# Fitting a minibinder to an acidic face of a HicB-like antitoxin

How can a small helical protein cover nonpolar surface that is surrounded by negative charge? Burying a hydrophobic side chain is usually favorable, but stripping water from a nearby carboxylate is costly. This site, on a HicB-like antitoxin domain-containing protein from Campylobacterota, posed that problem, with aromatic, aliphatic and small polar residues lying among glutamates and aspartates.

Target sequence: MEYIAFIHKEANSYVAVVPDLDYTSSFGNTFTEAVHNIVEACELYAEDEEILPIARSLEVLTKDEDLETNATPQLINIKIEKNVRINVMLPAGLLREVNTKAEETYHGNRSAYIQDLMQRDIAMQI

Starting minibinder, 81 residues: MSIEERVEDLRRRVRENGGFSDDPMVQEFYDLRDELDSDPKPYLVMLKQLEAIEDPEERLNAAVIQFISFVRYYLRPQRRQ

Here is the predicted structure of the unmutated complex.
Amino acid sequence: MEYIAFIHKEANSYVAVVPDLDYTSSFGNTFTEAVHNIVEACELYAEDEEILPIARSLEVLTKDEDLETNATPQLINIKIEKNVRINVMLPAGLLREVNTKAEETYHGNRSAYIQDLMQRDIAMQI
Amino acid sequence: MSIEERVEDLRRRVRENGGFSDDPMVQEFYDLRDELDSDPKPYLVMLKQLEAIEDPEERLNAAVIQFISFVRYYLRPQRRQ
């Protein structure tokens, strides 16, 4: 999802703010670092939000009295990782073993067990 | 002085000095932080990012800049209902 961050210099740092995400703020020692950090902050903000607001246009946002007058607008893209339902075919015996393992280690949460296995295998590809 | 006025005054002094300059400014930052009575979600996000900073002096300077920005955006009269 795309939002507009506003970045200004504050003392020896750069401060970034995203008005549309409840003025979520971050900072960096450089402009580029501030952009990286505001993306991370917005992704942390979004993790437990059910619905994210629609980004307002730059024209609307530049009228915001709370923003620093010399702030630089920066378009950012944040990644929203949500669970997606899929359908797969598995051998019945394998599925019983998966269910047993999920009971032992994941409090019966089969999706959590499968996701952990996939993440571990993907990480080993590095 | 109101908390808003004290925060704006501290923000101005930090901006003019290019950071913290003495122990009274550091103490004033801690006093202002302790006087806040709310933890809105963006502030909690800022705290998580601050915890990743290993150097204590860098973390403190960053915390003051983030705190001043937080109070500017979250303690404004128009955000109260």

All structures and binding outcomes here came from computation, with no experimental measurement. Each variant was built on the best design so far, called the reference, and compared with it.

At the start, binder helix 1 faced target E10 and E68. Helix 3 lay against the target helix bearing A41, L44 and Y45, while helix 4 crossed the target's strands from F27 to Y23 and reached the loop around D66.

## Helix 3 and the target helix

The first variant combined P42→N and Q78→V. Binder P42 had rested against target D22, T24 and Y45, whereas Q78 had no regular partner. Predicted binding was weaker. The complex could not be modelled with confidence, so no new contacts could be read. Losing a rigid proline near the start of helix 3 was one possible cause.

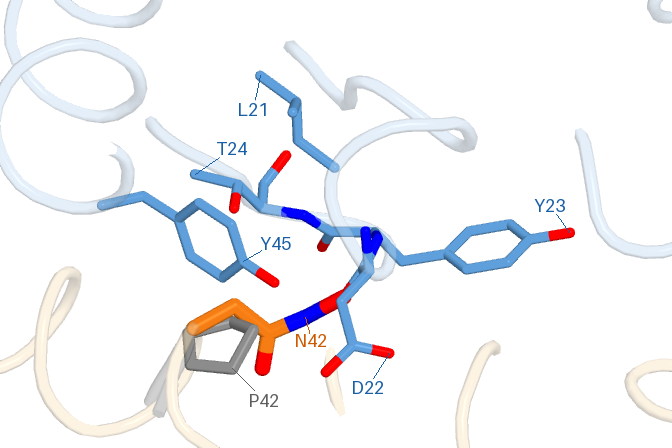
P42→N near target D22, T24 and Y45, with the old side chain in gray, the new one in orange and target residues in blue. Throughout, dashed lines are the polar contacts of just the one model drawn; the description keeps to bonds found in a majority of the models.

A52→K and V64→I changed two binder residues that made no lasting contact with the target. Predicted affinity rose sharply, and this variant became the reference. K52 formed a salt bridge with target E40, I64 stayed out of contact, and binder S69 settled against target V15. The new charge pair was the most visible explanation, although neither swap was tested alone.

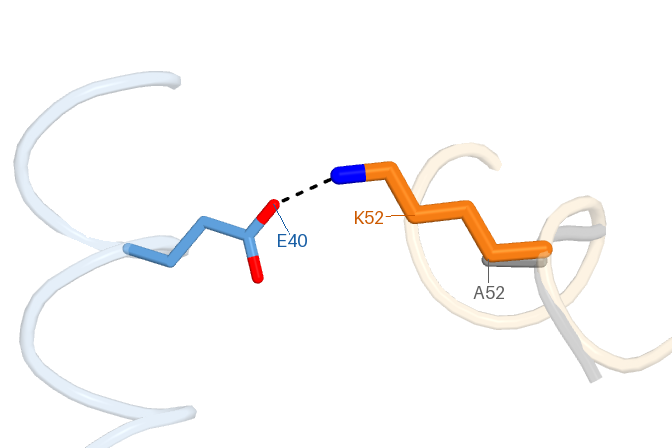
A52→K beside target E40.

Next came K41→W with Y74→N. Binder K41 had paired with target D48 and E49, lain against Y45 and hydrogen-bonded to its backbone. Binder Y74 had touched target D22 and Y23, bonding to the D22 backbone. The variant was predicted to bind far worse. W41 met target L44 and Y45 but lost the lysine's polar links, and binder P42 lost its packing. N74 bonded to target S25 and the backbones of D22 and Y23, which apparently did not compensate.

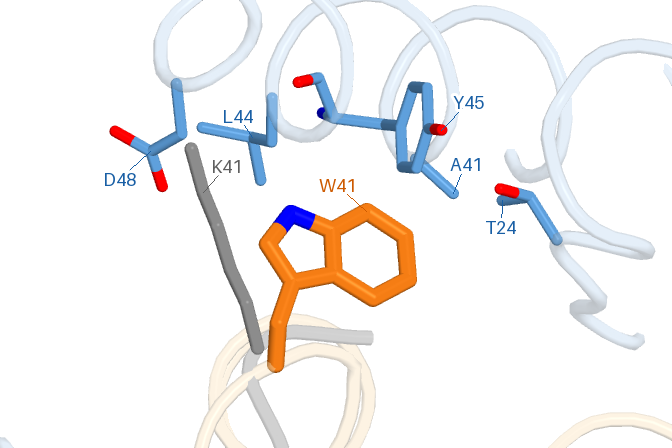
K41→W near target L44, Y45 and D48, with the old binder laid onto the new pose.

## The acidic rim and neighboring nonpolar surfaces

R11→H and Y73→F were introduced together. Binder R11 had bridged target E10 and E68, and Y73 had nestled against target V17, Y23 and D66. Predicted affinity fell steeply. H11 found no consistent partner, while F73 kept V17 and Y23 but lost D66. A shorter, mostly neutral histidine probably could not hold the glutamates, and the missing tyrosine hydroxyl may have added to the cost.

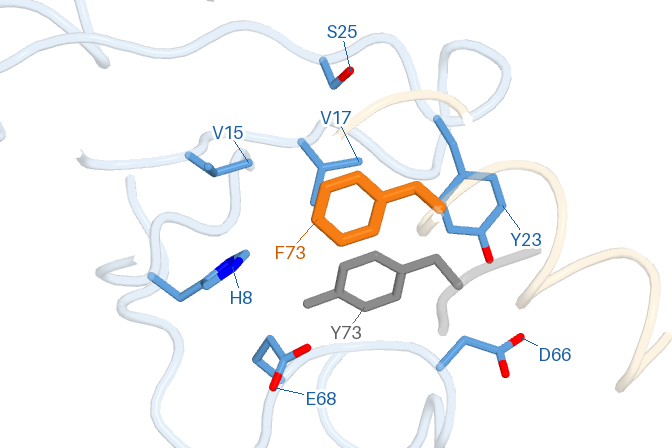
Y73→F among target V17, Y23 and D66.

Another variant carried R15→E and V45→P. Binder R15 had paired with target E10 and touched A11, while V45 had sat against target A41, L44 and Y45. The combination was predicted to be severely damaging. E15 disengaged, P45 lost target Y45, and binder R11 lost its bridge to E68. Either swap could have been responsible, since glutamate brings negative charge to an acidic patch and proline tends to distort a helix.

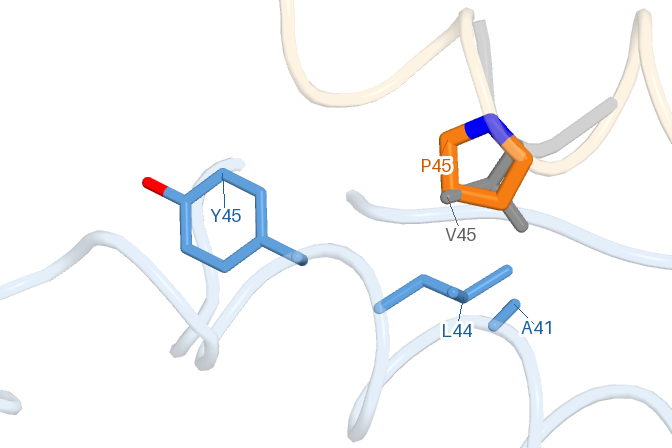
V45→P against target A41, L44 and Y45, with the old binder superimposed on the new pose.

K41→R came with S69→R. The binder's lysine had engaged target Y45, D48 and E49, and its serine had touched target V15. Predicted binding was much weaker, and no reliable arrangement of the complex emerged. Position 41 stayed positive, so lost charge was not the explanation. Arginine may have fitted poorly there, or crowded the target strands at position 69.

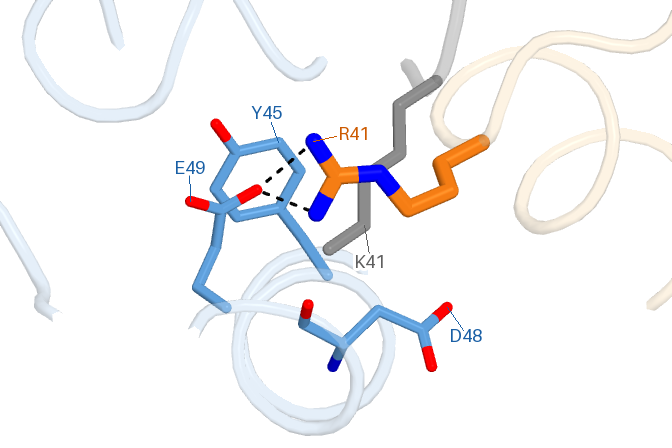
K41→R near target Y45, D48 and E49.

R15→L and R72→Y replaced binder arginines that had formed salt bridges with target E10 and E68, respectively. This variant underperformed badly in silico. L15 leaned on E10, Y72 only grazed E68, and binder R11 also let go of E68. Neutral side chains could approach these carboxylates but probably left their charge poorly compensated.

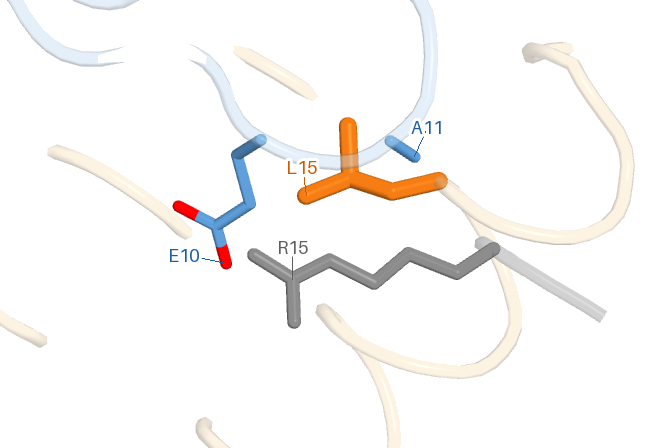
R15→L beside target E10 and A11, with the old binder overlaid on the new pose.

## Helix 4 across the strands

The single swap F70→Y altered a binder ring that had only brushed target S25. Predicted affinity rose, and Y70 joined K52 and I64 in the reference. The tyrosine contacted target H8, V15, V17 and S25, although binder Y74 lost its packing against D22. Here the gain belonged to one swap. Tyrosine likely suited this mixed surface by offering a ring to the valines and a polar tip to their neighbors.

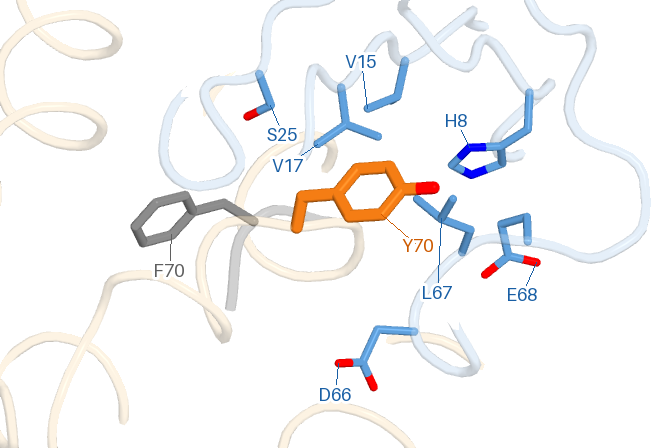
F70→Y among target H8, V15, V17 and S25.

R15→H, K52→N and Q66→L were then combined. Binder R15 and K52 had paired with target E10 and E40, respectively, and Q66 had lain over target S26 and F27. Predicted binding was far weaker. H15 merely skimmed target A11, N52 had no stable partner, and L66 covered target S25, S26 and F27. The lost salt bridges were a plausible cause, but the leucine's own effect could not be separated.

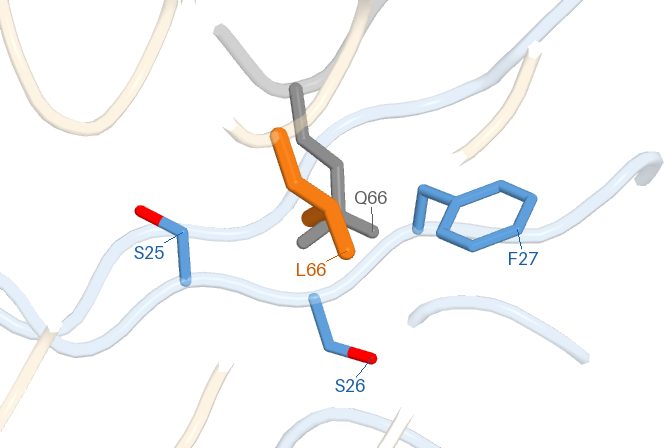
Q66→L over target S25, S26 and F27.

P40→D, N61→H and P77→A all fell at binder positions without persistent target contacts. The variant outperformed the reference in silico and replaced it. A77 met target Y23, H61 lightly touched F27, and D40 remained unengaged. Elsewhere, binder K48 gained target L44 and binder I65 gained F27, while some packing on target E10 and V15 disappeared. Removing a proline from helix 4 may have improved its seating, though credit belonged to the set.

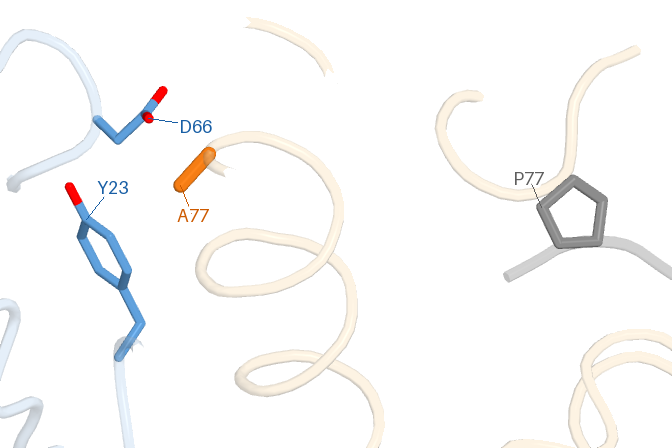
P77→A near target Y23 and D66, with the old binder aligned to the new pose.

## Charged edges and the surface around target Y45

R11→D, K41→V and R80→K changed three basic binder residues. R11 had paired with target E10 and E68, K41 had held Y45 and E49, and R80 had bridged E65 and D66. Predicted affinity dropped a long way. D11 put negative charge beside target E10, V41 kept packing but lost the salt bridge and backbone bond, and K80 retained only D66. Repulsion and lost charge pairing probably outweighed the new bridges made by binder K48 and R72.

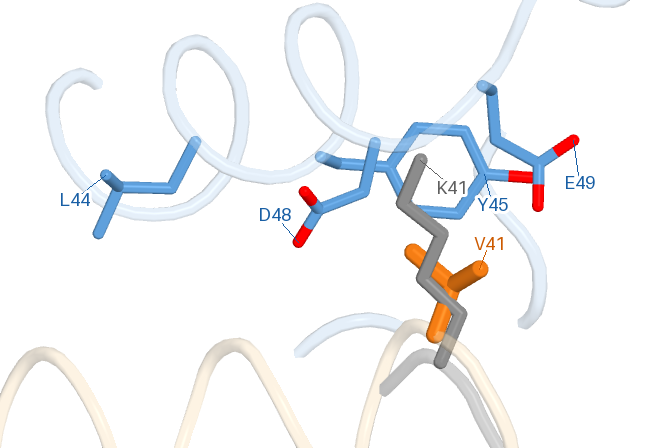
K41→V near target Y45, D48 and E49.

K41→Y and V45→A lay one turn apart on helix 3. The lysine had contacted target Y45 and E49, and the valine had contacted A41, L44 and Y45. The pair was predicted to bind much worse. Its placement was too uncertain to assign contacts, but removing a charge while shrinking a nonpolar neighbor may have loosened the helix's hold.

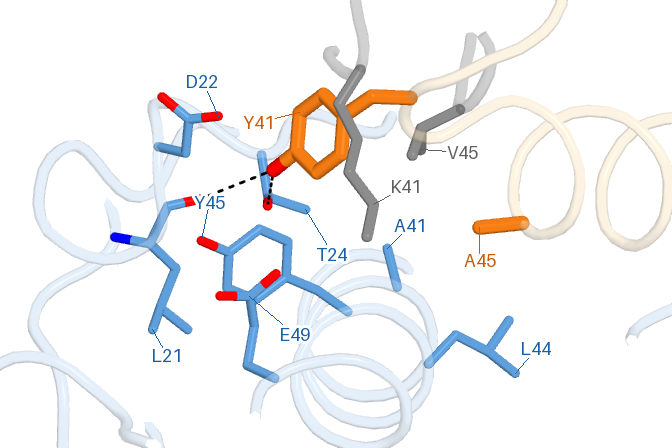
K41→Y and V45→A near target A41, L44, Y45 and E49.

## The patch around target F27

A62→K and Q66→V replaced binder residues that both touched target F27. Predicted affinity fell. K62 kept F27 and hydrogen-bonded to target S13 and N29, while V66 spanned S25, S26 and F27. However, binder I65 lost F27, and binder Q49 lost its bond to E40. With gains and losses intermingled, the contacts did not clearly explain the result.

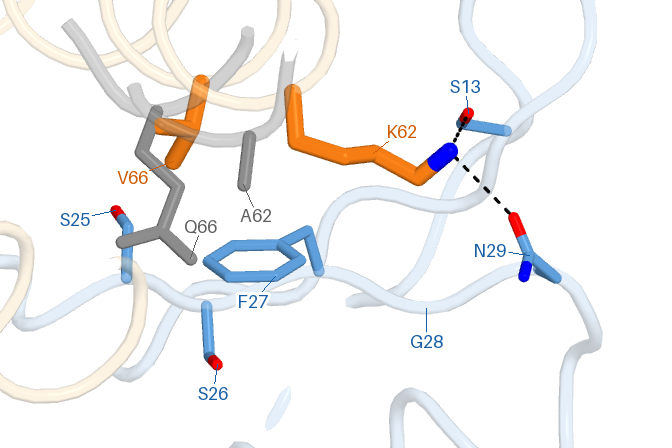
A62→K and Q66→V near target S13, S25, S26, F27 and N29.

Q66→L was next paired with V71→A. Binder Q66 had touched target F27, and V71 had no sustained contact. The pair was predicted to be advantageous and was carried forward. L66 lay against target S26 and F27, while A71 stayed off the interface. Binder Q49 traded its bonds to target N37 and E40 for the S25 backbone, S69 bonded to S25, and K48 paired with target D48. Leucine plausibly suited the aromatic surface, which suggested that its earlier companions, R15→H and K52→N, had caused that variant's decline.

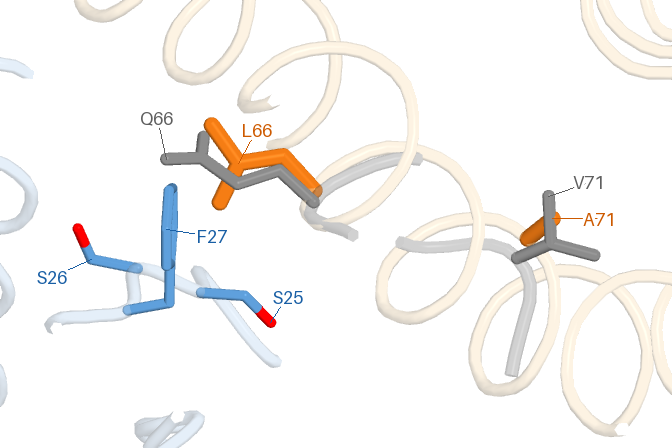
Q66→L and V71→A, shown with target S25, S26 and F27.

## Target Y23 and the nearby acids

H61→W, I65→W and Y73→I redistributed bulk along helix 4. Binder I65 had contacted target F27, H61 had scarcely reached it, and Y73 had touched target V17, Y23 and D66. Predicted binding weakened greatly. Both tryptophans met F27, with W61 also bonding to target S13 and W65 reaching E10 and A11. I73 lost D66, and binder G18 lost its backbone bond to target N12. The larger rings may have shifted the binder, or isoleucine may have been too short.

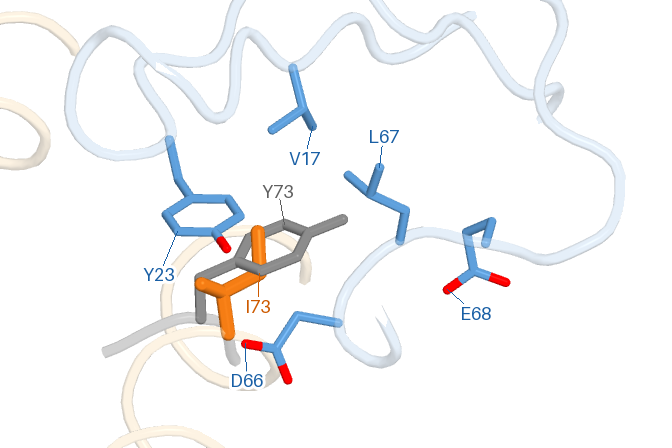
Y73→I near target V17, Y23 and D66.

R11→K accompanied P42→R. Binder R11 had bridged target E10 and E68, and P42 had rested on target D22. The variant underperformed by a wide margin in silico. Yet K11 and R42 kept those same partners, and the only contact lost was between binder V45 and target A41. The contacts explained little of so large a decline, though arginine's geometry at 11 or proline's rigidity at 42 might have mattered.

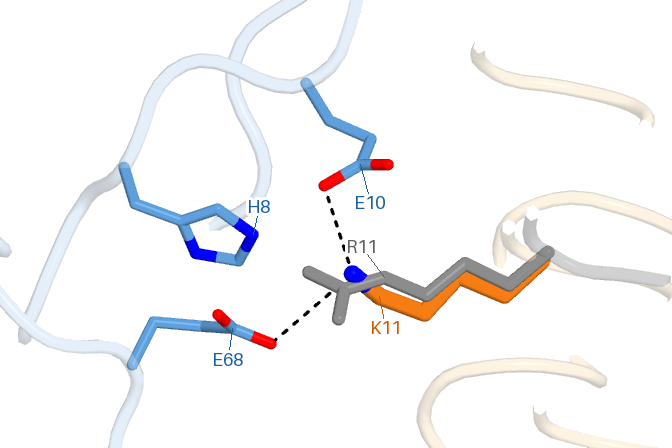
R11→K near target H8, E10 and E68.

R72→K and Y73→L altered adjacent binder residues, the first paired with target E68 and the second lying against V17, Y23 and D66. The variant was predicted to bind worse. Both replacements kept their partners, but binder K48 lost target L44 and D48, and S69 lost its bond to S25. A change in local fit may have spread across the interface.

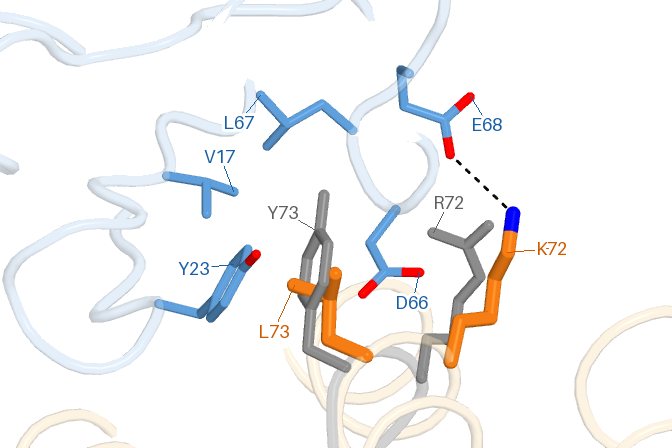
R72→K and Y73→L near target V17, Y23, D66 and E68.

V45→L and Y73→W enlarged two binder side chains. The valine had touched target A41, L44 and Y45, and the tyrosine had touched V17, Y23 and D66. Predicted affinity fell heavily. L45 lost A41, W73 lost V17, and binder K48 parted from target L44 and D48. Each larger residue lost a small nonpolar partner, suggesting that the extra bulk prevented close seating.

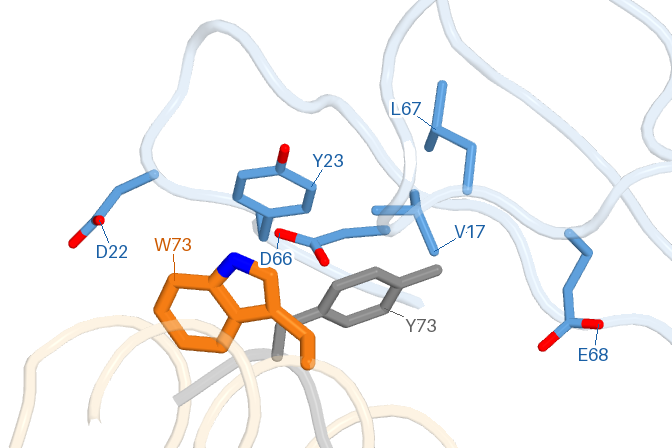
Y73→W near target V17, Y23 and D66.

## The whole interface

The best design overall was the reference established by Q66→L and V71→A, which also carried P40→D, A52→K, N61→H, V64→I, F70→Y and P77→A. It was predicted to bind far better than the start, and its interface was modelled with confidence.

Final sequence: MSIEERVEDLRRRVRENGGFSDDPMVQEFYDLRDELDSDDKPYLVMLKQLEKIEDPEERLHAAIILFISYARYYLRAQRRQ

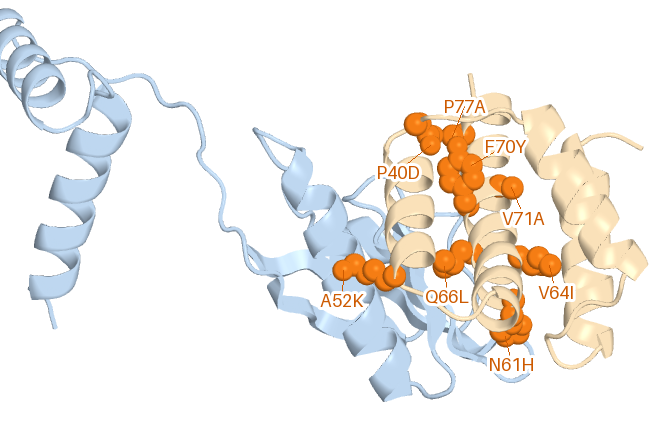
The final complex, with the target in pale blue, the binder in pale orange and side chains that differ from the start as orange spheres.

The predictions favored positive side chains along the acidic rim. Binder R11, R15 and R72 served the patch formed by target E10 and E68, K41 and K48 served target E49 and D48, and R76 and R80 met target D66. Binder K52 arrived with the largest gain, although it ended against target L44 without its original salt bridge.

Within that rim, the predictions favored closely fitted side chains: binder P42 against target D22, a compact V45 on the target helix, nonpolar A62, I65 and L66 around target F27, and Y73 across target V17, Y23 and D66. Polar Q49 and S69 on the binder supplied hydrogen bonds to the target's strand serines. Tyrosine at binder position 70 was the only improvement isolated by a single swap.

Because the other swaps came in groups, the warnings were less certain for any one position. The predictions disfavored neutralizing or reversing the rim's positive charges, replacing P42, putting proline or a different-sized residue at 45, and exchanging Y73 for another hydrophobic side chain. Even variants that traded lysine and arginine fared worse, suggesting that this target called for the appropriate shape as well as the appropriate charge.